Shaping a minibinder against a cysteine-rich CPCC domain

A tryptophan, the largest of the amino acids, sits in a loop at this site on a cysteine-rich CPCC domain-containing protein from Actinomycetes. The binder is a 64-residue miniprotein that meets it with strands and their connecting loops. Nothing here is measured: the structures are computed, and each effect on binding is a prediction based on how the modelled interface was rated.

The target sequence is MDTPAKYPCPCCGHRTYTERPGSYEICSVCFWEDDDIQLRWPDRPGGANSLSLIDAQRAYAEMGAMEYRFTGIVRMAAPDEPLDDGWRPIDLTVDDFEPMGTGHAPWPADPTALYWWRPTFWRRRS

The starting binder is SKRVVLGLDENGEEVEVIIKEEIKKAKLTRNGLVNIALKDGRFHILDYEKNKELAEKIFDILSQ

Structure prediction before any mutation:
């Protein structure tokens, strides 16, 4: 039985997306749109999502949606939408992100290298 | 190399020009922006405000 791989939403951690980062799919659990610019620069507001990823994670923790206006339309994660292994919210004291406006490094070849909670995070210190 | 002009300044001069081969990805967002990621890590987030038809047209050009 071949079930398509699901990819984690970086706002809520649940595997709700059918594509790797940059799909622009909307997560049904928290309503984050998969904007990989906001994943790579998680303090940037004003992309596909009005809130930055960091602020959206706080909103999700507090009210169950990435933004107050979506609280009436989100849903609980389904049994086939578990948290990604080792998932956690961003912690700027340990997670190394590029400053906005200075990033001229090419995108990682594998966009899942943008997942800060995984050991394969492209900017992880040894 | 095809040039794509994304904007003009108040004097009519080109200010947002990219080469199509530099584009990694272009997407329409749910709130009507055109998000453009370039291969070298630069990006453009274009807001055509209430002009959804223009945003779709620009996205179509970028996708050719």
């Amino acid at each position: 039985m071949d079930t398509p791989a699901k990819y984690p939403c970086p706002c809520c951690g649940h595997r709700t997306y059918t594509e790797r980062p940059g799909s622009y799919e909307i997560c049904s659990v928290c309503f984050w749109e998969d904007d990989d610019i906001q994943l790579r620069w998680p303090d940037r507001p004003g992309g596909a999502n009005s809130l930055s990823l960091i602020d959206a994670q706080r909103a999700y923790a507090e009210m169950g949606a990435m933004e107050y206006r979506f609280t009436g339309i989100v849903r609980m994660a389904a049994p086939d939408e578990p948290l990604d292994d080792g998932w956690r919210p961003i912690d700027l004291t340990v997670d190394d992100f590029e400053p906005m406006g200075t990033g001229h490094a090419p995108w990682p070849a594998d966009p899942t290298a943008l997942y800060w909670w995984r050991p394969t995070f492209w900017r992880r210190r040894s | 190399s095809k040039r794509v002009v994304l904007g003009l300044d108040e004097n009519g001069e080109e200010v947002e020009v990219i080469i199509k081969e530099e584009i990694k990805k272009a997407k329409l967002t749910r709130n009507g922006l055109v998000n453009i990621a370039l291969k070298d890590g630069r990006f453009h987030i274009l807001d055509y405000e209430k002009n959804k038809e223009l945003a779709e047209k620009i996205f179509d050009i970028l996708s050719q």

Each step changes the binder and is compared with the reference, the best design so far.

What does Lys24→Arg/Leu33→Lys do? On neighbouring binder strands, Lys24 rests against the target's Trp107 and Leu33 against its Gly47. The predicted effect is positive, and both changes enter the reference. Arg24 keeps the tryptophan contact and adds a salt bridge to the target's Asp36, while Lys33 hydrogen-bonds to the backbone of its Gly46. Either new polar link could help, but this step cannot separate them.

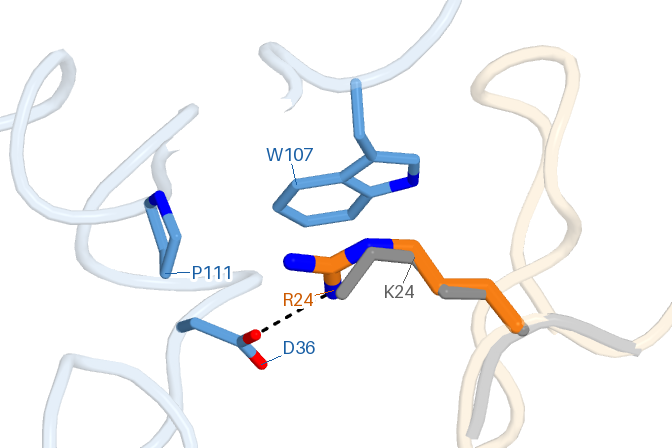
Lys24→Arg near the target's Asp36, Trp107 and Pro111, with the old side chain gray, the new one orange and target residues blue. The close-ups each come from a single predicted structure, whose polar contacts are dashed; a bond that most other predictions lack is treated as absent in the text.

How does Thr29→His/Ile45→Ser fare? Both are strand positions, with Thr29 lying against the target's Tyr24 and Ala48, and Ile45 against its Ile37 and Arg44. The variant is far inferior by the score, and the model cannot place it reliably. Histidine may crowd a small space, or serine may give up useful nonpolar surface.

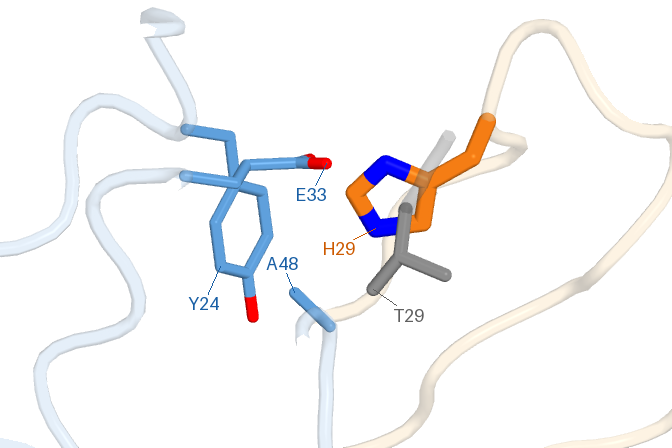
Thr29→His beside the target's Tyr24, Glu33 and Ala48.

What follows from Gly41→Val? This strand glycine only grazes the target, around Arg40, Trp41 and the stretch from His104 to Trp107. The change is predicted to impair binding greatly, leaving no dependable pose. A branched side chain may not fit there, or the backbone may need a shape that glycine adopts most easily.

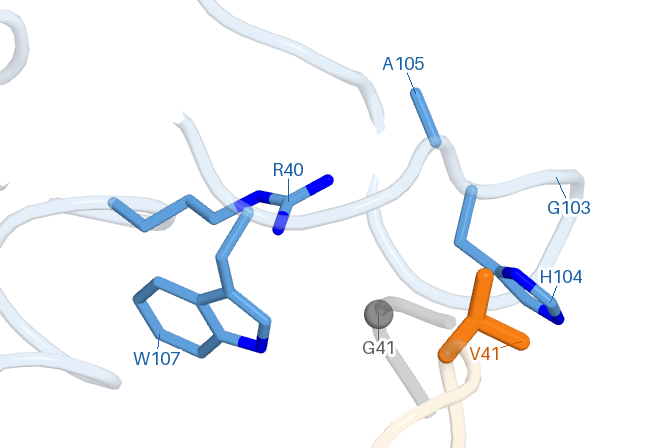
Gly41→Val overlaid on the reference pose, near the target's Arg40, His104 and Trp107.

What about Arg24→Lys, which restores the original residue? The arginine pairs with the target's Asp36 and leans on its Trp107. The prediction is essentially unchanged, so Arg24 stays. Lysine keeps the tryptophan contact without the salt bridge. That bridge therefore seems dispensable, and Lys33 may account for the earlier gain.

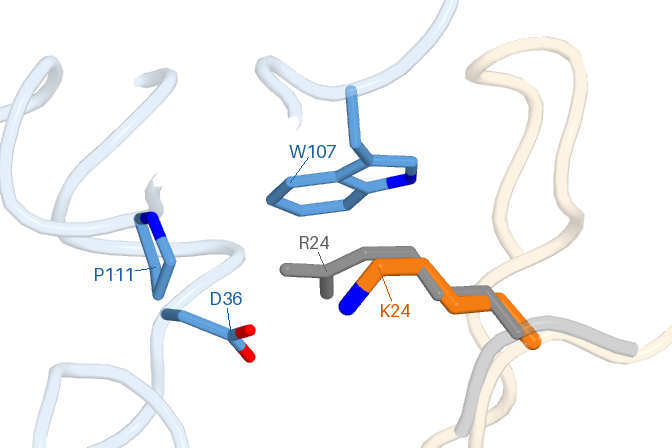
Arg24→Lys with the target's Asp36, Trp107 and Pro111.

Where does Lys25→Ala/Phe43→Asn lead? From its strand, Lys25 hydrogen-bonds to the target backbone at Pro21 and Gly22 and forms a salt bridge with Asp36. On another strand, Phe43 nestles against the target's Ile37, Trp41 and Arg44. The pair underperforms heavily in silico. Neither replacement keeps a lasting contact, the binder shifts, and its Arg30 loses some of its hold on the target's Glu33. A charged anchor and a nonpolar one go together, so their shares of the loss are unknown.

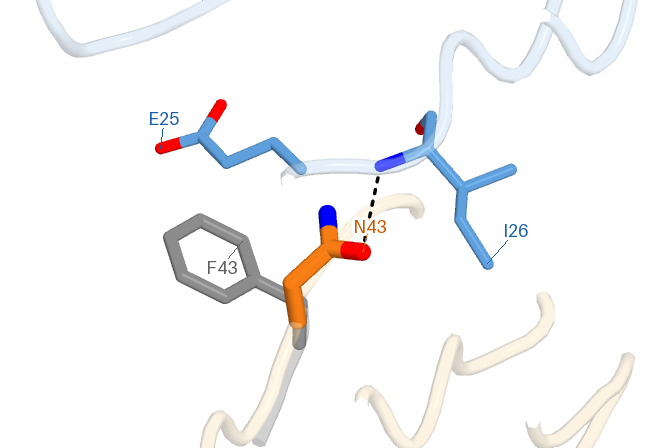
Phe43→Asn with the two binders superimposed, near the target's Glu25 and Ile26.

What does Asn31→Val bring? This loop asparagine hydrogen-bonds to the target backbone at Gly47 and Ala48. The predicted effect is neutral, and the reference stands. Valine only brushes those residues, which suggests that the hydrogen bonds add little overall, perhaps because water makes similar ones in the unbound proteins.

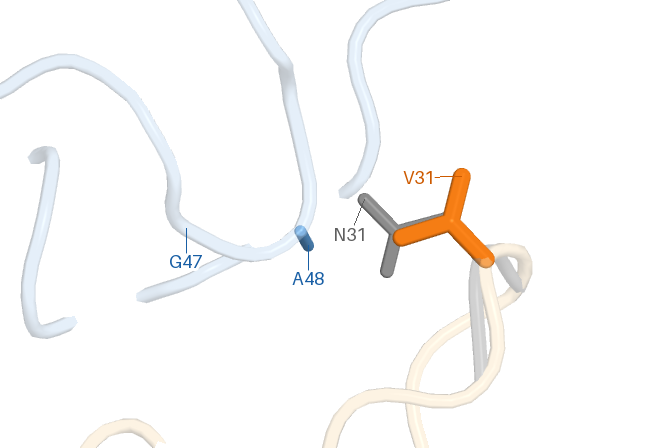
Asn31→Val next to the target's Gly47 and Ala48.

How does the design respond to Ile36→Thr/Phe43→Met? The binder's Ile36, on a strand, has only a glancing contact with the target's Ile37, while Phe43 covers the patch of Ile37, Trp41 and Arg44. The predicted effect is strongly negative, and no trustworthy pose emerges. Threonine might weaken the binder's own packing, and methionine might fill the patch poorly.

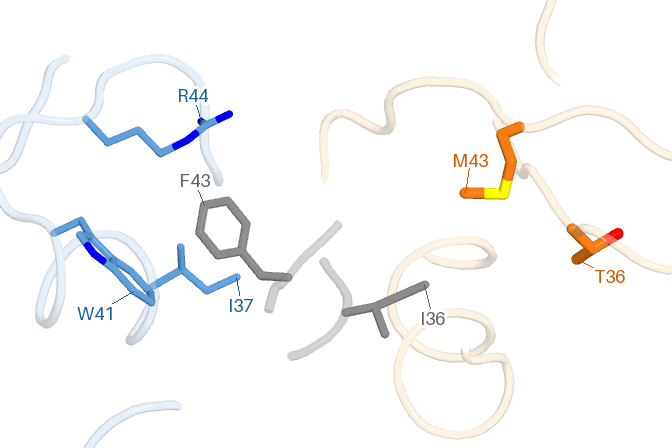
Ile36→Thr/Phe43→Met overlaid on the reference pose, with the target's Ile37, Trp41 and Arg44.

And what of Phe43→Met alone, on that same patch? It too is far inferior by the score, so this change is enough for a large loss. Methionine still touches the target's Ile37, Trp41 and Arg44, so the contacts explain little. A flat, rigid ring probably fits this surface better than a flexible chain.

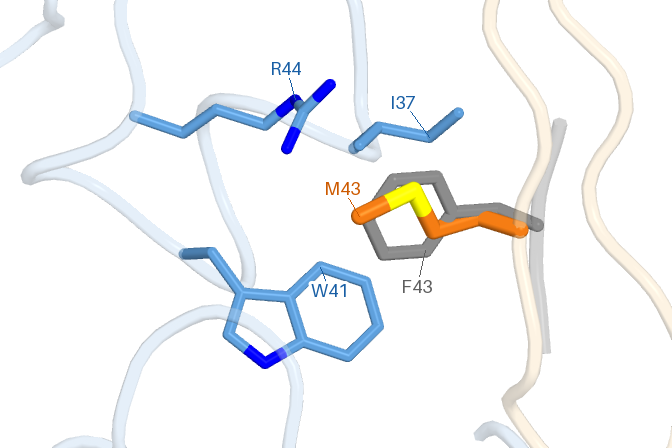
Phe43→Met facing the target's Ile37, Trp41 and Arg44.

What happens with Gly41→Ala, which adds just a methyl group where the binder skims the target's Arg40 and Trp107? It is predicted to impair binding, though less than valine. Alanine makes only faint contacts, and the binder's Ile45 comes away from the target's Ile37. A penalty that grows with size suggests there is little room here.

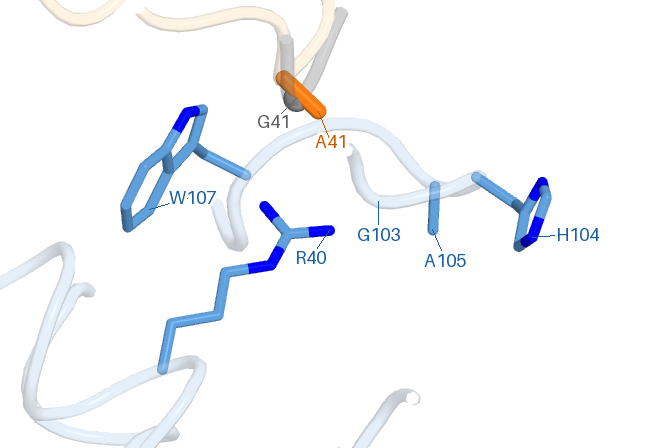
Gly41→Ala near the target's Arg40, Gly103, His104, Ala105 and Trp107.

How does Asn35→Phe turn out? This strand asparagine hydrogen-bonds to the target's Tyr24 and Asp35 and lies against Tyr24 and Ile37. The variant underperforms by a wide margin in silico, with no convincing placement. The ring cannot make those hydrogen bonds and is probably too bulky.

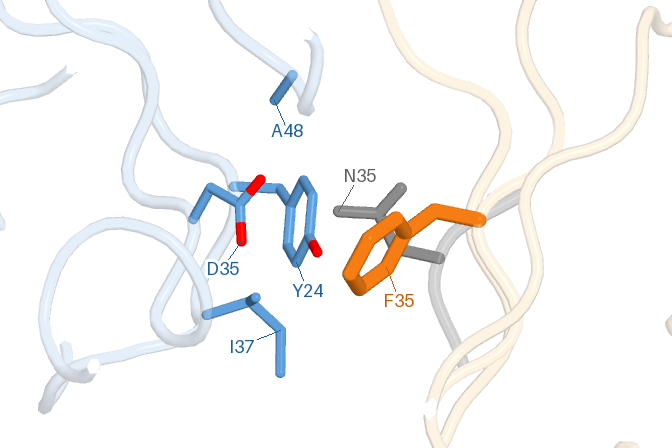
Asn35→Phe among the target's Tyr24, Asp35, Ile37 and Ala48.

What comes of Arg42→His, at a strand position resting on the target's His104? The score hardly moves, and the reference keeps arginine. Histidine makes the same contact, so a full positive charge seems unnecessary.

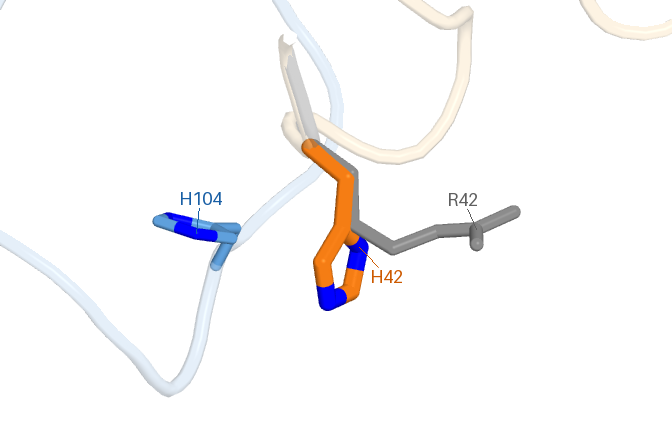
Arg42→His alongside the target's His104.

What if the changes are Lys39→Ala/Arg42→Asn? Lys39, in a loop, shares a backbone-to-backbone hydrogen bond with the target's Trp107, and Arg42 leans on its His104. The predicted effect is negative. Both new residues make only light contact, although the binder's Gly41 gains a backbone hydrogen bond to His104. Alanine has the same backbone groups as lysine, so the lost bond suggests a local shift, which either change could cause.

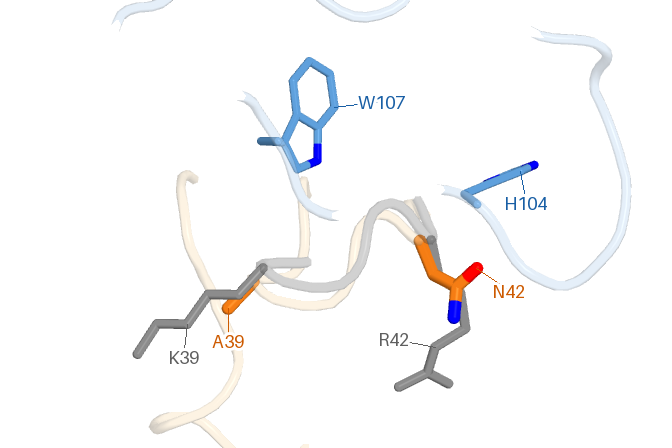
Lys39→Ala/Arg42→Asn near the target's His104 and Trp107.

How does Asn35→Thr compare, where asparagine links the target's Tyr24 and Asp35? The two are about level by the score, and the reference is unchanged. Threonine keeps the hydrogen bond and packing with Tyr24 but lets go of Asp35 and Ile37. Taken with the phenylalanine result, this suggests that a small polar residue reaching Tyr24 is enough.

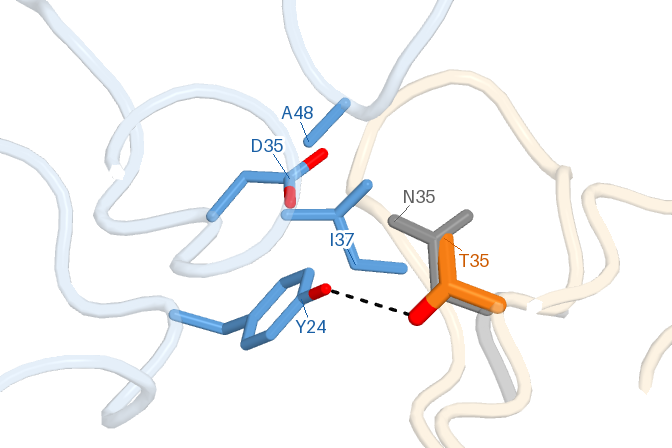
Asn35→Thr with the target's Tyr24, Asp35, Ile37 and Ala48.

What does His44→Phe do, at a strand position with no persistent target contact? It outperforms the reference in silico and is carried forward. Phenylalanine makes no lasting contact either, and some links elsewhere disappear, including that of the binder's Lys33 to the target's Gly46. The contacts do not explain the gain, though the ring may steady the binder's own fold.

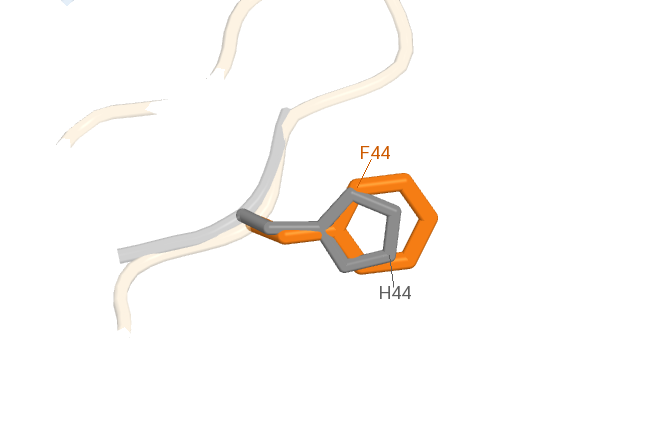
His44→Phe, with no target residue near enough to be drawn.

Where does Leu38→Arg/Phe43→Trp leave the design? The backbone of Leu38, on a strand, hydrogen-bonds to the target's Trp107, and Phe43 sits on its Ile37, Trp41 and Arg44. The pair is predicted to impair binding severely. The binder's Trp43 keeps that patch and also reaches the target's His104, but Arg38 only skims Trp107, and the binder's Ala37 and Lys39 lose their hold on it. Either change could have displaced this segment.

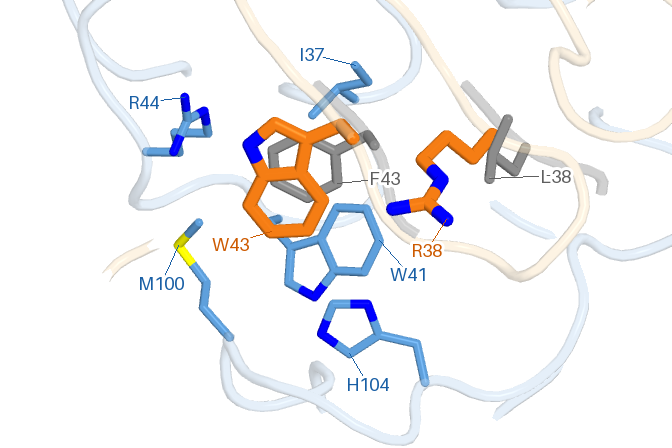
Leu38→Arg/Phe43→Trp near the target's Ile37, Trp41, Arg44, Met100 and His104.

What is the effect of Arg24→Gln, at the position that spans the target's Asp36 and Trp107? The variant is inferior by the score. Glutamine has no salt bridge and little contact with the tryptophan, and gains elsewhere do not compensate. Since lysine was tolerated without the bridge, what probably matters is a long, positively charged chain against the aromatic ring.

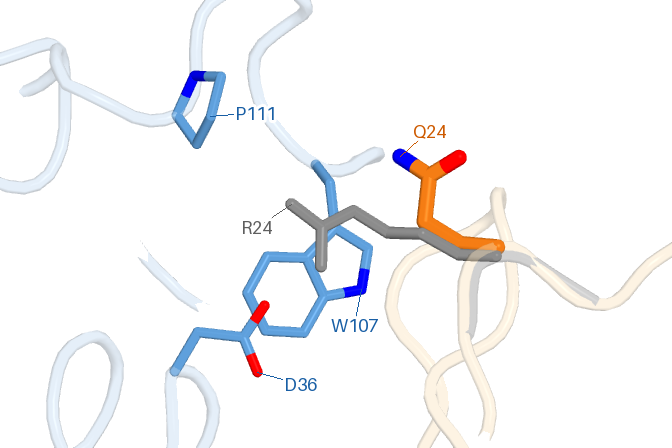
Arg24→Gln beside the target's Asp36, Trp107 and Pro111.

How does Asn31→Lys fare, in the loop that touches the target's Gly47 and Ala48? Its predicted effect is negative. Lysine hydrogen-bonds to the target's Ser50 but comes close to its like-charged Arg69. Next door, the binder's Arg30 loses its salt bridge to the target's Glu33 and its hydrogen bonds to Phe31 and Asn49. Since valine was tolerated, repulsion and a disturbed Arg30 are likelier causes than the loss of asparagine.

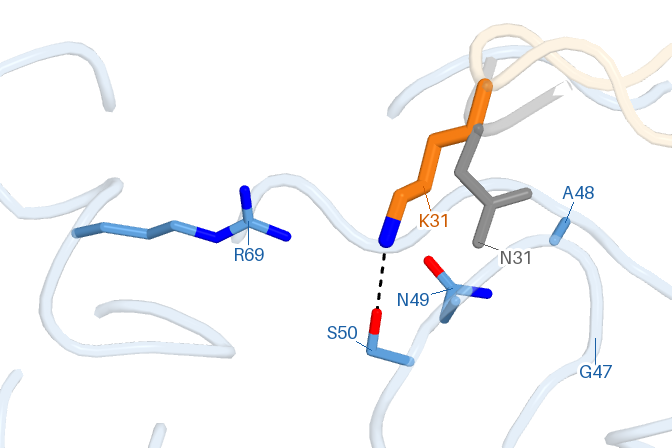
Asn31→Lys near the target's Gly47, Ala48, Asn49, Ser50 and Arg69.

The best design overall carries Lys24→Arg/Leu33→Lys/His44→Phe. It is superior to the start by the score, and its interface is predicted with confidence.

Its sequence is SKRVVLGLDENGEEVEVIIKEEIRKAKLTRNGKVNIALKDGRFFILDYEKNKELAEKIFDILSQ

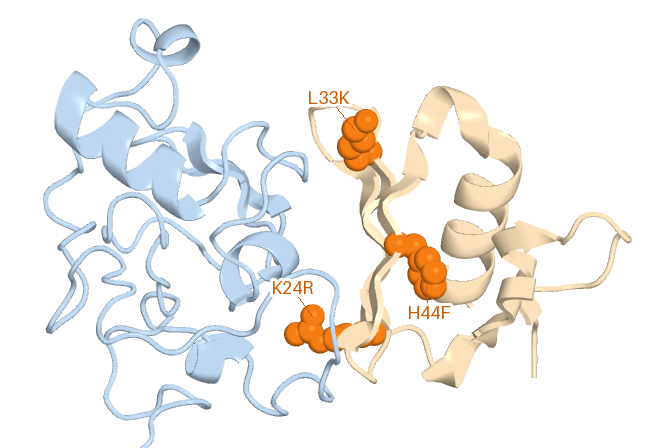
The whole final complex, with the target pale blue, the binder pale orange and the side chains that differ from the start as orange spheres.

So what does this target want? The predictions favor phenylalanine at binder position 43, against the target's Ile37, Trp41 and Arg44, and a small polar residue at 35, facing its Tyr24. Around the target's Trp107, they favor arginine or lysine at 24, glycine at 41 and intact backbone hydrogen bonds from 38 and 39. The binder's Lys25 and Arg30 pair with the target's Asp36 and Glu33, and Thr29 rests on its Tyr24, though none was changed alone. Phenylalanine at 44 is favored without a steady contact, and lysine at 33 more tentatively. The predictions argue against a side chain at 41, a bulky ring at 35, methionine at 43, glutamine at 24 and a positive charge at 31, close to the target's Arg69.